# Substitutions in a minibinder against a *Pontibacter* BON domain-containing protein

Target sequence: MGKRQIRIYRNQLADHLPDLLQQLTVQVVLRNRVVVQGVLQHVSVQELELLDGRRHKHTIPVPEVEEVIYDIEAPY

Starting minibinder, 83 residues: MKKIYKAKIYDEDGNPFKWLSDDEDGSNNYLAVEEDGTIYFTDSPYEDNSLISIRRDSAEEPDGLTFSLDGVEYIVEVVEELN

This is the structural model for those sequences.
Amino acid sequence: MGKRQIRIYRNQLADHLPDLLQQLTVQVVLRNRVVVQGVLQHVSVQELELLDGRRHKHTIPVPEVEEVIYDIEAPY
Amino acid sequence: MKKIYKAKIYDEDGNPFKWLSDDEDGSNNYLAVEEDGTIYFTDSPYEDNSLISIRRDSAEEPDGLTFSLDGVEYIVEVVEELN
């Protein structure tokens, strides 16, 4: 039983809003190579709101984002 | 084998990095450096539930490393190598 990784790049975020907001844990990869893990609460053209596992809310400007990554279950 | 470091993490004004810990001096920051160079930040040397990581190409000791988060630039000061 494996997992498939989905990557959504900054310029594709608006096209994938239902997937991004499905309450899965995502990794937000920033352009400076920092990666932050949490659940996206809001996605707009200007910013992401991320709730981390310590329940802190973080606002990330979209221009700082390189990609958003999450895993889905493999169908075997 | 990953290397584990205890570190003090602070910004240019001396404010502690509080993403992982509410400690006033930032002393509860641990870094696990994987063989591929990826650094995982934790508040415990024994837990594997990192909320923040940095992708690097080098597994060198991260003393003096800088990173930016939420508009603030932080500096890593390694205090102790645990393994």

The site lay mainly on the target's strands, where Val34, Val35, Val36 and His58 were flanked by charged residues such as Arg33, Arg54 and Glu67. The binder's fourth strand and adjoining loops ran alongside, forming backbone hydrogen bonds to the target's Arg33, Val35 and Gln37.

All structures were computed, so every binding effect is a prediction, not a measurement. Each candidate carried substitutions in the best binder so far, called the template.

## Serine 53 to aspartate

Taken on its own, this substitution was predicted to disfavor binding. Aspartate kept the strand's backbone hydrogen bond to the target's Val35 and added packing there, while the binder's Asp70 reached the target's Thr59 backbone. However, the binder's Arg55, although relieved of the target's like-charged Arg7, lost its contact with Val29 and its salt bridge to Glu67. The new acid may have drawn that arginine away.

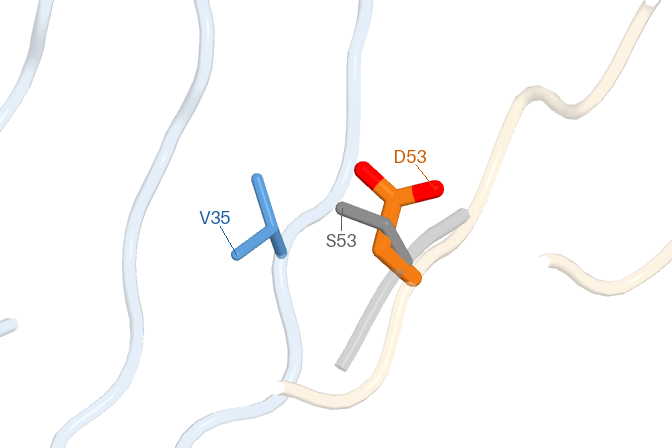
Serine 53 to aspartate beside Val35, with the old side chain gray, the new one orange and the target blue. Dashes in these pictures mark polar contacts in a single prediction; only those that persist from model to model count as bonds in the text.

## Aspartate 43 to glutamine, serine 53 to glycine, phenylalanine 67 to tyrosine and leucine 69 to methionine

Modelled binding moved sharply downward, and the candidate could not be placed reliably. In the template, loop residue Asp43 formed a salt bridge with the target's Arg54, Phe67 in the fifth strand rested against the target's Val34, and Leu69 grazed that hydrophobic patch. Lost charge, a more flexible strand at 53 or an added hydroxyl at 67 could each have contributed.

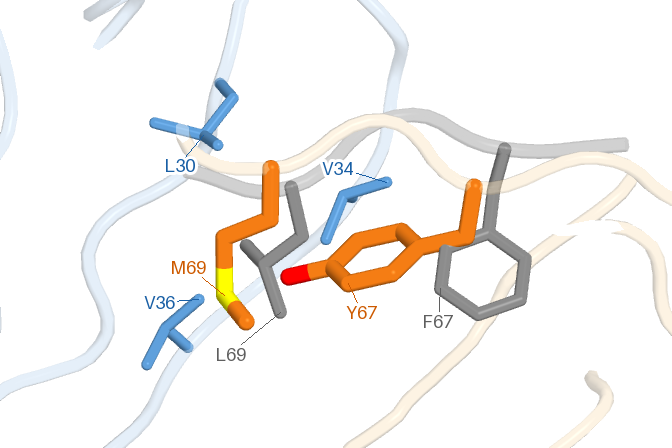
Phenylalanine 67 to tyrosine and leucine 69 to methionine, overlaid on the earlier pose near the target's Leu30, Val34 and Val36.

## Tryptophan 19 to tyrosine

Carrying tyrosine 19, the binder formed a stronger predicted interaction and became the template. In this loop, tryptophan had lain against the target's Val36 and His58, whereas tyrosine lay against His56 and His58. The smaller aromatic ring may have suited the two histidines better.

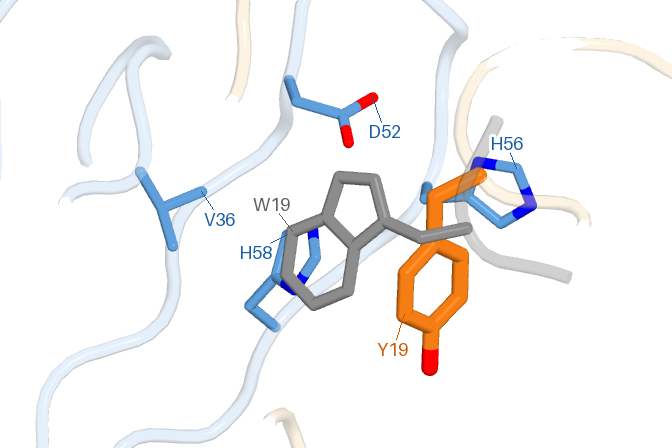
Tryptophan 19 to tyrosine near the target's Val36, His56 and His58.

## Tyrosine 19 to lysine, isoleucine 52 to leucine, arginine 55 to tyrosine and aspartate 57 to serine

This candidate's computed interaction lost much strength against the template, leaving no dependable binding arrangement. The substitutions removed the ring beside the target's histidines and the charges linking binder Arg55 to target Glu67 and binder Asp57 to target Arg33. These losses plausibly outweighed the conservative change at 52, though none was isolated.

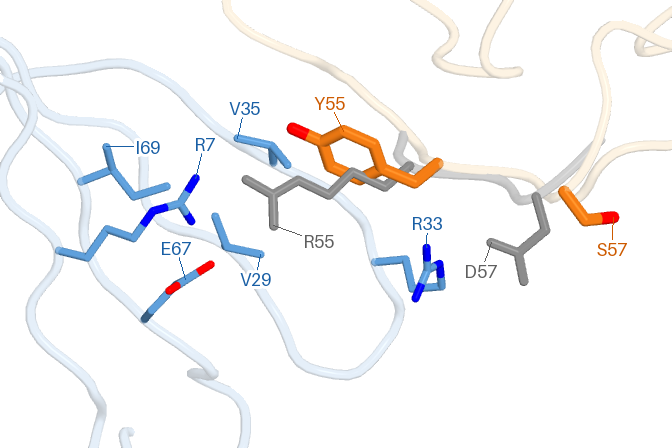
Arginine 55 to tyrosine and aspartate 57 to serine, overlaid on the earlier pose near the target's Val29, Arg33, Val35 and Glu67.

## Isoleucine 54 to glutamate and serine 68 to tyrosine

For this pair, the predicted verdict was strongly unfavorable. Tyr68 retained the backbone hydrogen bond to the target's Asn32, and strand position 54 still only brushed Arg33 and Val34, now also Asn32. The contacts explained little, although a charge beside the hydrophobic Val34 could have been costly.

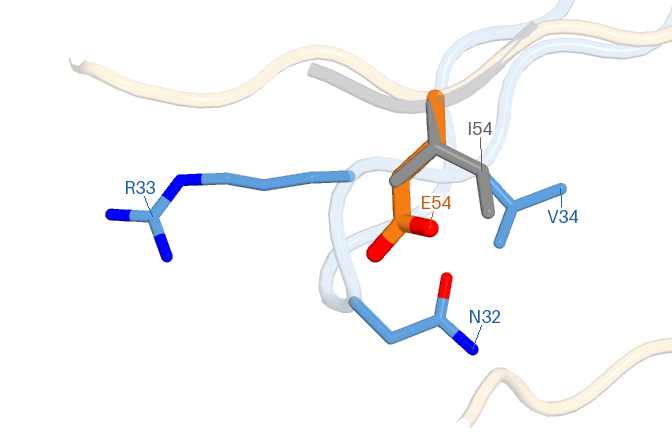
Isoleucine 54 to glutamate near the target's Asn32, Arg33 and Val34.

## Leucine 51 to aspartate and aspartate 70 to glutamate

Taken together, these loop substitutions appeared to favor binding in the model, and both were carried forward. Asp51 kept the backbone bond to the target's Gln37 and exchanged packing against Gly53 and Arg54 for packing against Gln37 and Asp52. It also hydrogen-bonded to the target's Gly53 backbone. The longer Glu70 held the target's His58 and reached the Thr59 backbone. The new bonds may have offset repulsion between binder Asp51 and target Asp52.

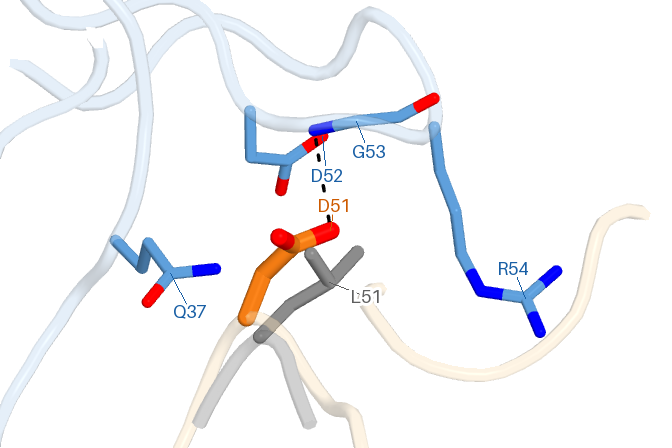
Leucine 51 to aspartate among the target's Gln37, Asp52, Gly53 and Arg54.

## Isoleucine 52 to valine and leucine 69 to isoleucine

Per the model, binding moved downward after these strand substitutions. Position 52 remained marginal, while Ile69 made firmer contact with the target's Val36. The binder's Tyr19 shifted toward Val36 and lost its packing and backbone bond with the target's His56, which the binder's Asp22 engaged instead. That exchange may have been a poor one.

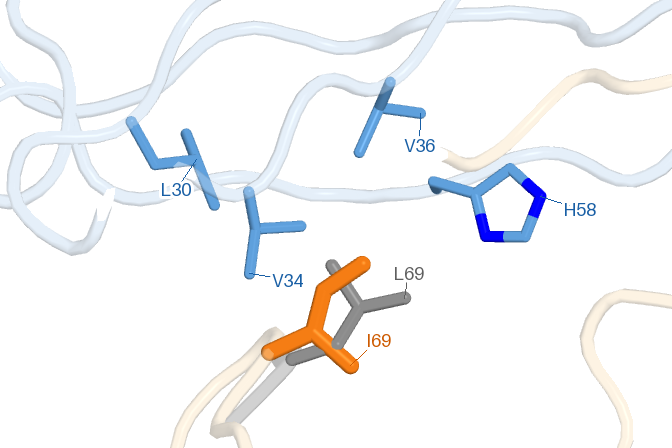
Leucine 69 to isoleucine near the target's Leu30, Val34, Val36 and His58.

## Aspartate 43 to tryptophan, aspartate 51 to isoleucine, isoleucine 52 to tyrosine and arginine 56 to glutamate

With these substitutions, the predicted interaction was weaker than the template's. Trp43 touched the target's Arg54 without a salt bridge, Ile51 lost the bond to the target's Gly53, and Glu56 left Arg33. The binder's Tyr19 again lost its bond to His56. Tyr52 reached the target's Val36 and Asp52, and the binder's Asp22 paired with Arg54, but these gains apparently did not compensate.

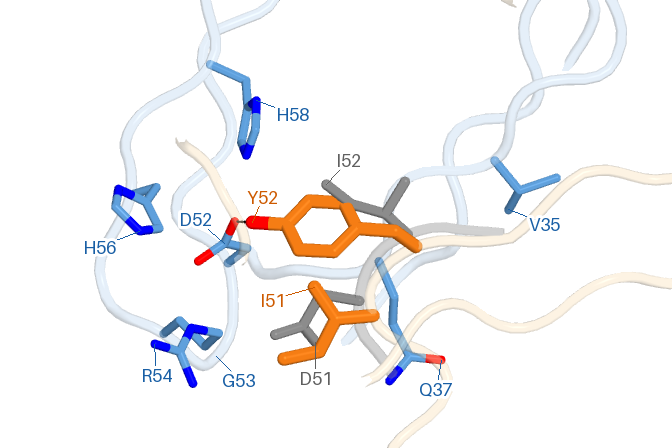
Aspartate 51 to isoleucine and isoleucine 52 to tyrosine near the target's Gln37, Asp52, Gly53 and Arg54.

## Aspartate 51 to serine and isoleucine 54 to serine

The modelled interaction lost considerable strength against the template. Ser51 preserved the hydrogen bonds to the target's Gln37 and Gly53, though not the packing against Gln37. Ser54 scarcely reached the target's Val34, against which isoleucine had sat in this template. Lost hydrophobic contact was thus the likelier cause.

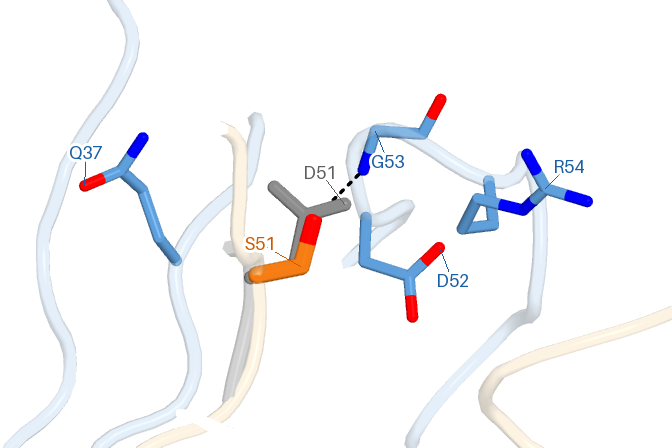
Aspartate 51 to serine near the target's Gln37, Asp52 and Gly53.

## Serine 68 to alanine

For alanine 68, the computed verdict was neutral, and the template stood. The hydrogen bond to the target's Asn32 came from the binder's backbone and persisted, so the hydroxyl seemed dispensable.

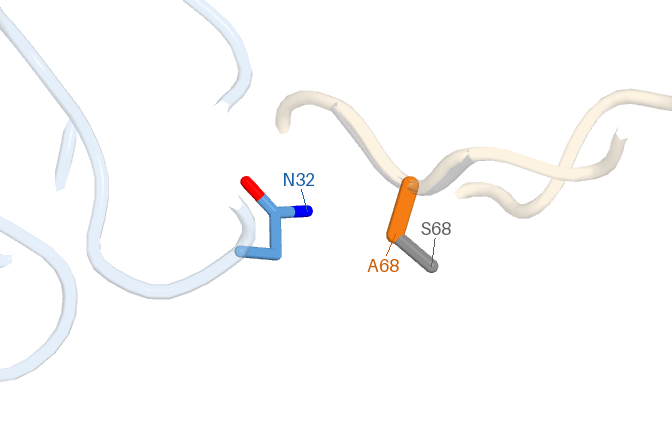
Serine 68 to alanine beside the target's Asn32.

## Serine 27 to phenylalanine

Taken alone, this substitution was predicted to be binding-neutral and was not kept. Neither side chain at this loop position settled against the target.

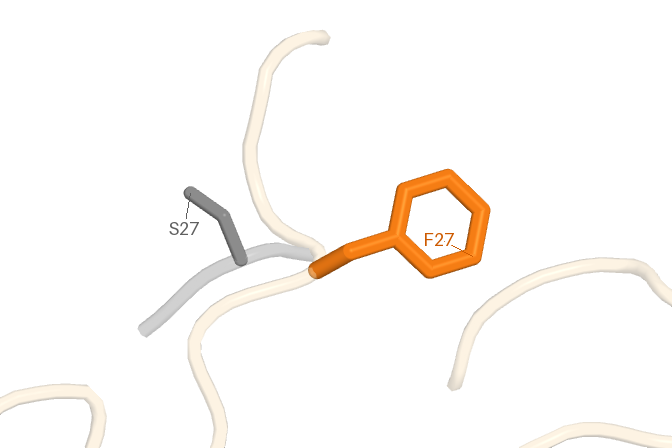
Serine 27 to phenylalanine, with no target residue nearby.

## Aspartate 43 to glutamate, isoleucine 52 to leucine, isoleucine 54 to aspartate and aspartate 57 to glutamate

Predicted binding moved steeply downward, and the model found no convincing placement. The acids facing the target's Arg54 and Arg33 kept their charge but lengthened, and position 52 stayed hydrophobic. The most drastic change replaced the isoleucine against the target's Val34 with an acid, again suggesting that position 54 needed a nonpolar side chain.

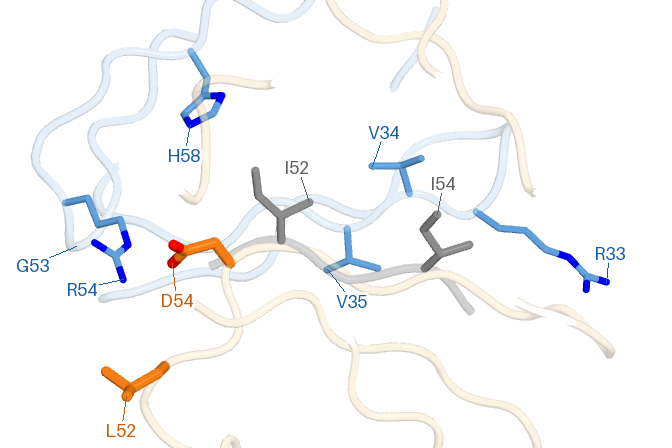
Isoleucine 54 to aspartate and isoleucine 52 to leucine, overlaid on the earlier pose near the target's Arg33, Val34 and Val35.

## Methionine 1 to glycine, phenylalanine 41 to leucine, serine 68 to alanine and glutamate 80 to lysine

Carrying these substitutions, the binder formed a stronger computed interaction, and all four entered the template. Ala68, neutral alone, kept its backbone bond to the target's Asn32. The other positions had no lasting contact with the target before or after, so the contacts did not explain the gain.

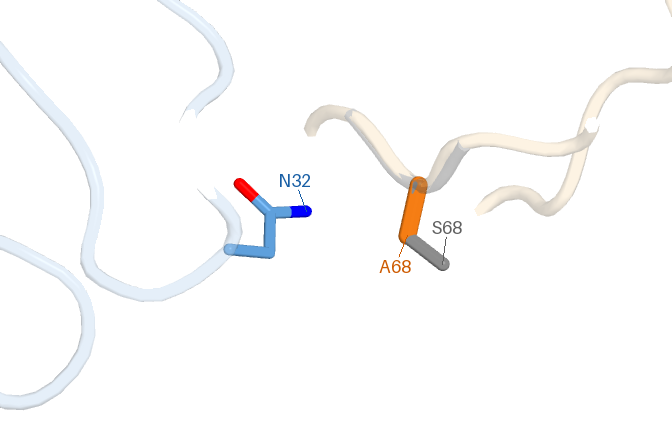
Serine 68 to alanine in this combination, beside the target's Asn32.

## Glycine 26 to valine

The valine 26 candidate kept the template's predicted strength and was not adopted. This loop position stayed clear of the target, and a new hydrogen bond from binder Asp51 to target Gln37 brought no evident benefit.

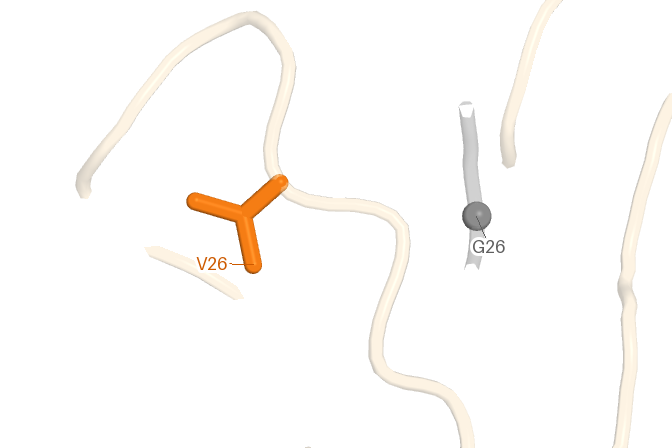
Glycine 26 to valine, with the old binder overlaid on the new pose and no target residue nearby.

## Glycine 26 to valine and threonine 42 to leucine

For this pair, the modelled verdict was neutral, leaving the template unchanged. Neither position 26 nor position 42, in the third strand, engaged the target.

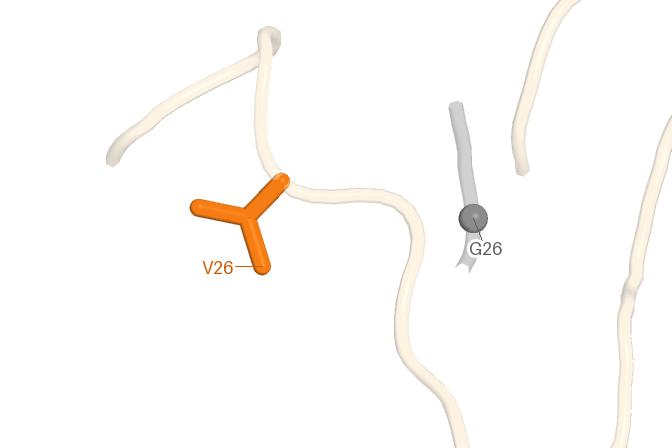
Glycine 26 to valine in the paired candidate, with the old binder overlaid on the new pose and no target residue nearby.

## Aspartate 48 to threonine and isoleucine 75 to threonine

Together, these substitutions appeared binding-neutral in the model and were not retained. Both lay outside the interface, in a loop and the sixth strand respectively, although binder Asp51 again gained a bond to target Gln37.

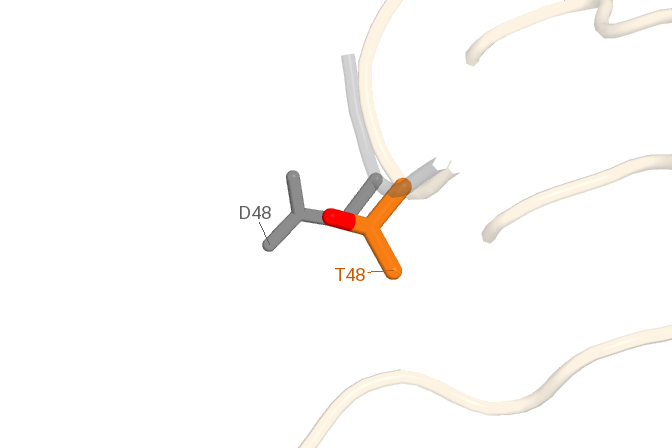
Aspartate 48 to threonine, with no target residue nearby.

## Phenylalanine 67 to glutamine and alanine 68 to glycine

Computed binding moved far downward, and the complex was no longer well defined. Glutamine removed the ring that had covered the target's Val34, while glycine may have loosened the backbone that bonded to the target's Asn32.

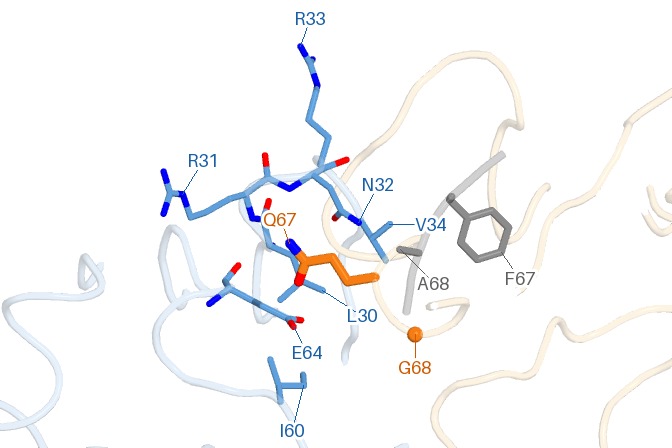
Phenylalanine 67 to glutamine and alanine 68 to glycine, overlaid on the earlier pose near the target's Leu30, Asn32 and Val34.

## Asparagine 28 to leucine

With leucine 28, the predicted interaction matched that of the template, which was retained. This loop position made no sustained contact with the target in either form.

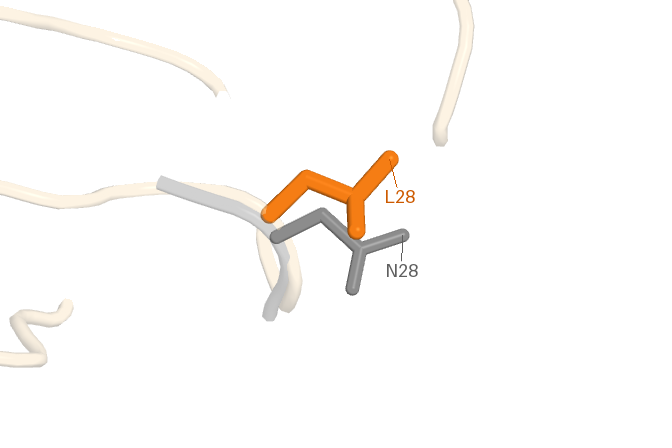
Asparagine 28 to leucine, with no target residue nearby.

## Leucine 20 to histidine, serine 21 to lysine, isoleucine 52 to phenylalanine and phenylalanine 67 to leucine

The predicted interaction lost a great deal of strength, and the binder's placement became uncertain. In the template, Leu20 had skimmed the target's Arg54 and His56, Ile52 had skimmed Val35 and His58, and Ser21 had stood apart. Crowding at 52 or poorer coverage of the target's Val34 by Leu67 were possible causes.

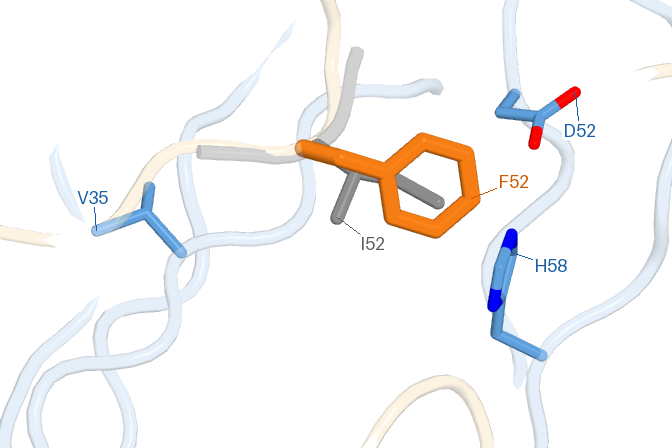
Isoleucine 52 to phenylalanine, overlaid on the earlier pose near the target's Val35, Asp52 and His58.

## The resulting design and what the target favored

The best design carried Gly1, Tyr19, Leu41, Asp51, Ala68, Glu70 and Lys80. Its interface was confidently modelled, and its predicted binding far exceeded that of the starting design.

Final sequence: GKKIYKAKIYDEDGNPFKYLSDDEDGSNNYLAVEEDGTIYLTDSPYEDNSDISIRRDSAEEPDGLTFALEGVEYIVEVVKELN

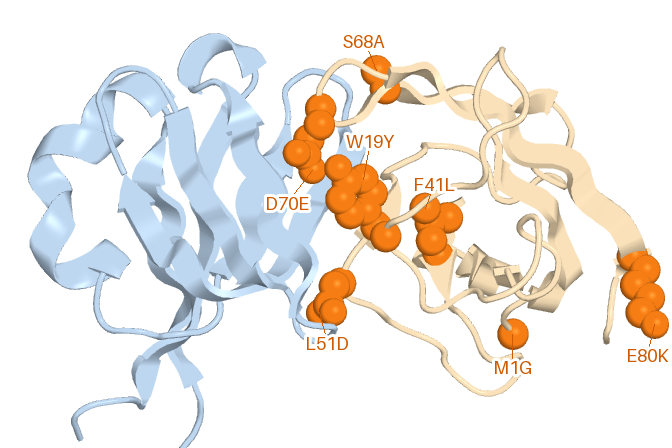
The final complex, with the target pale blue, the binder pale orange and the substituted side chains as orange spheres.

The predictions favored a binder whose backbone bonded to the target's Gln37, Val35, Arg33 and Asn32 through positions 51, 53, 55 and 68. Around this frame, they favored tyrosine at 19 against the target's His56 and His58 and, as a pair, Asp51 and Glu70 reaching the target's Gly53 and Thr59 backbones. Binder Asp43, Arg55 and Asp57 supplied complementary charges for the target's Arg54, Glu67 and Arg33.

The target's Val34 appeared to want hydrophobic cover from Ile54 and Phe67. Every candidate that replaced either fared far worse in the model, although always alongside other substitutions. The predictions therefore argued against polar residues at 54, loss of the phenylalanine at 67, an acid at 53 and changes that pulled Tyr19 away from the target's His56.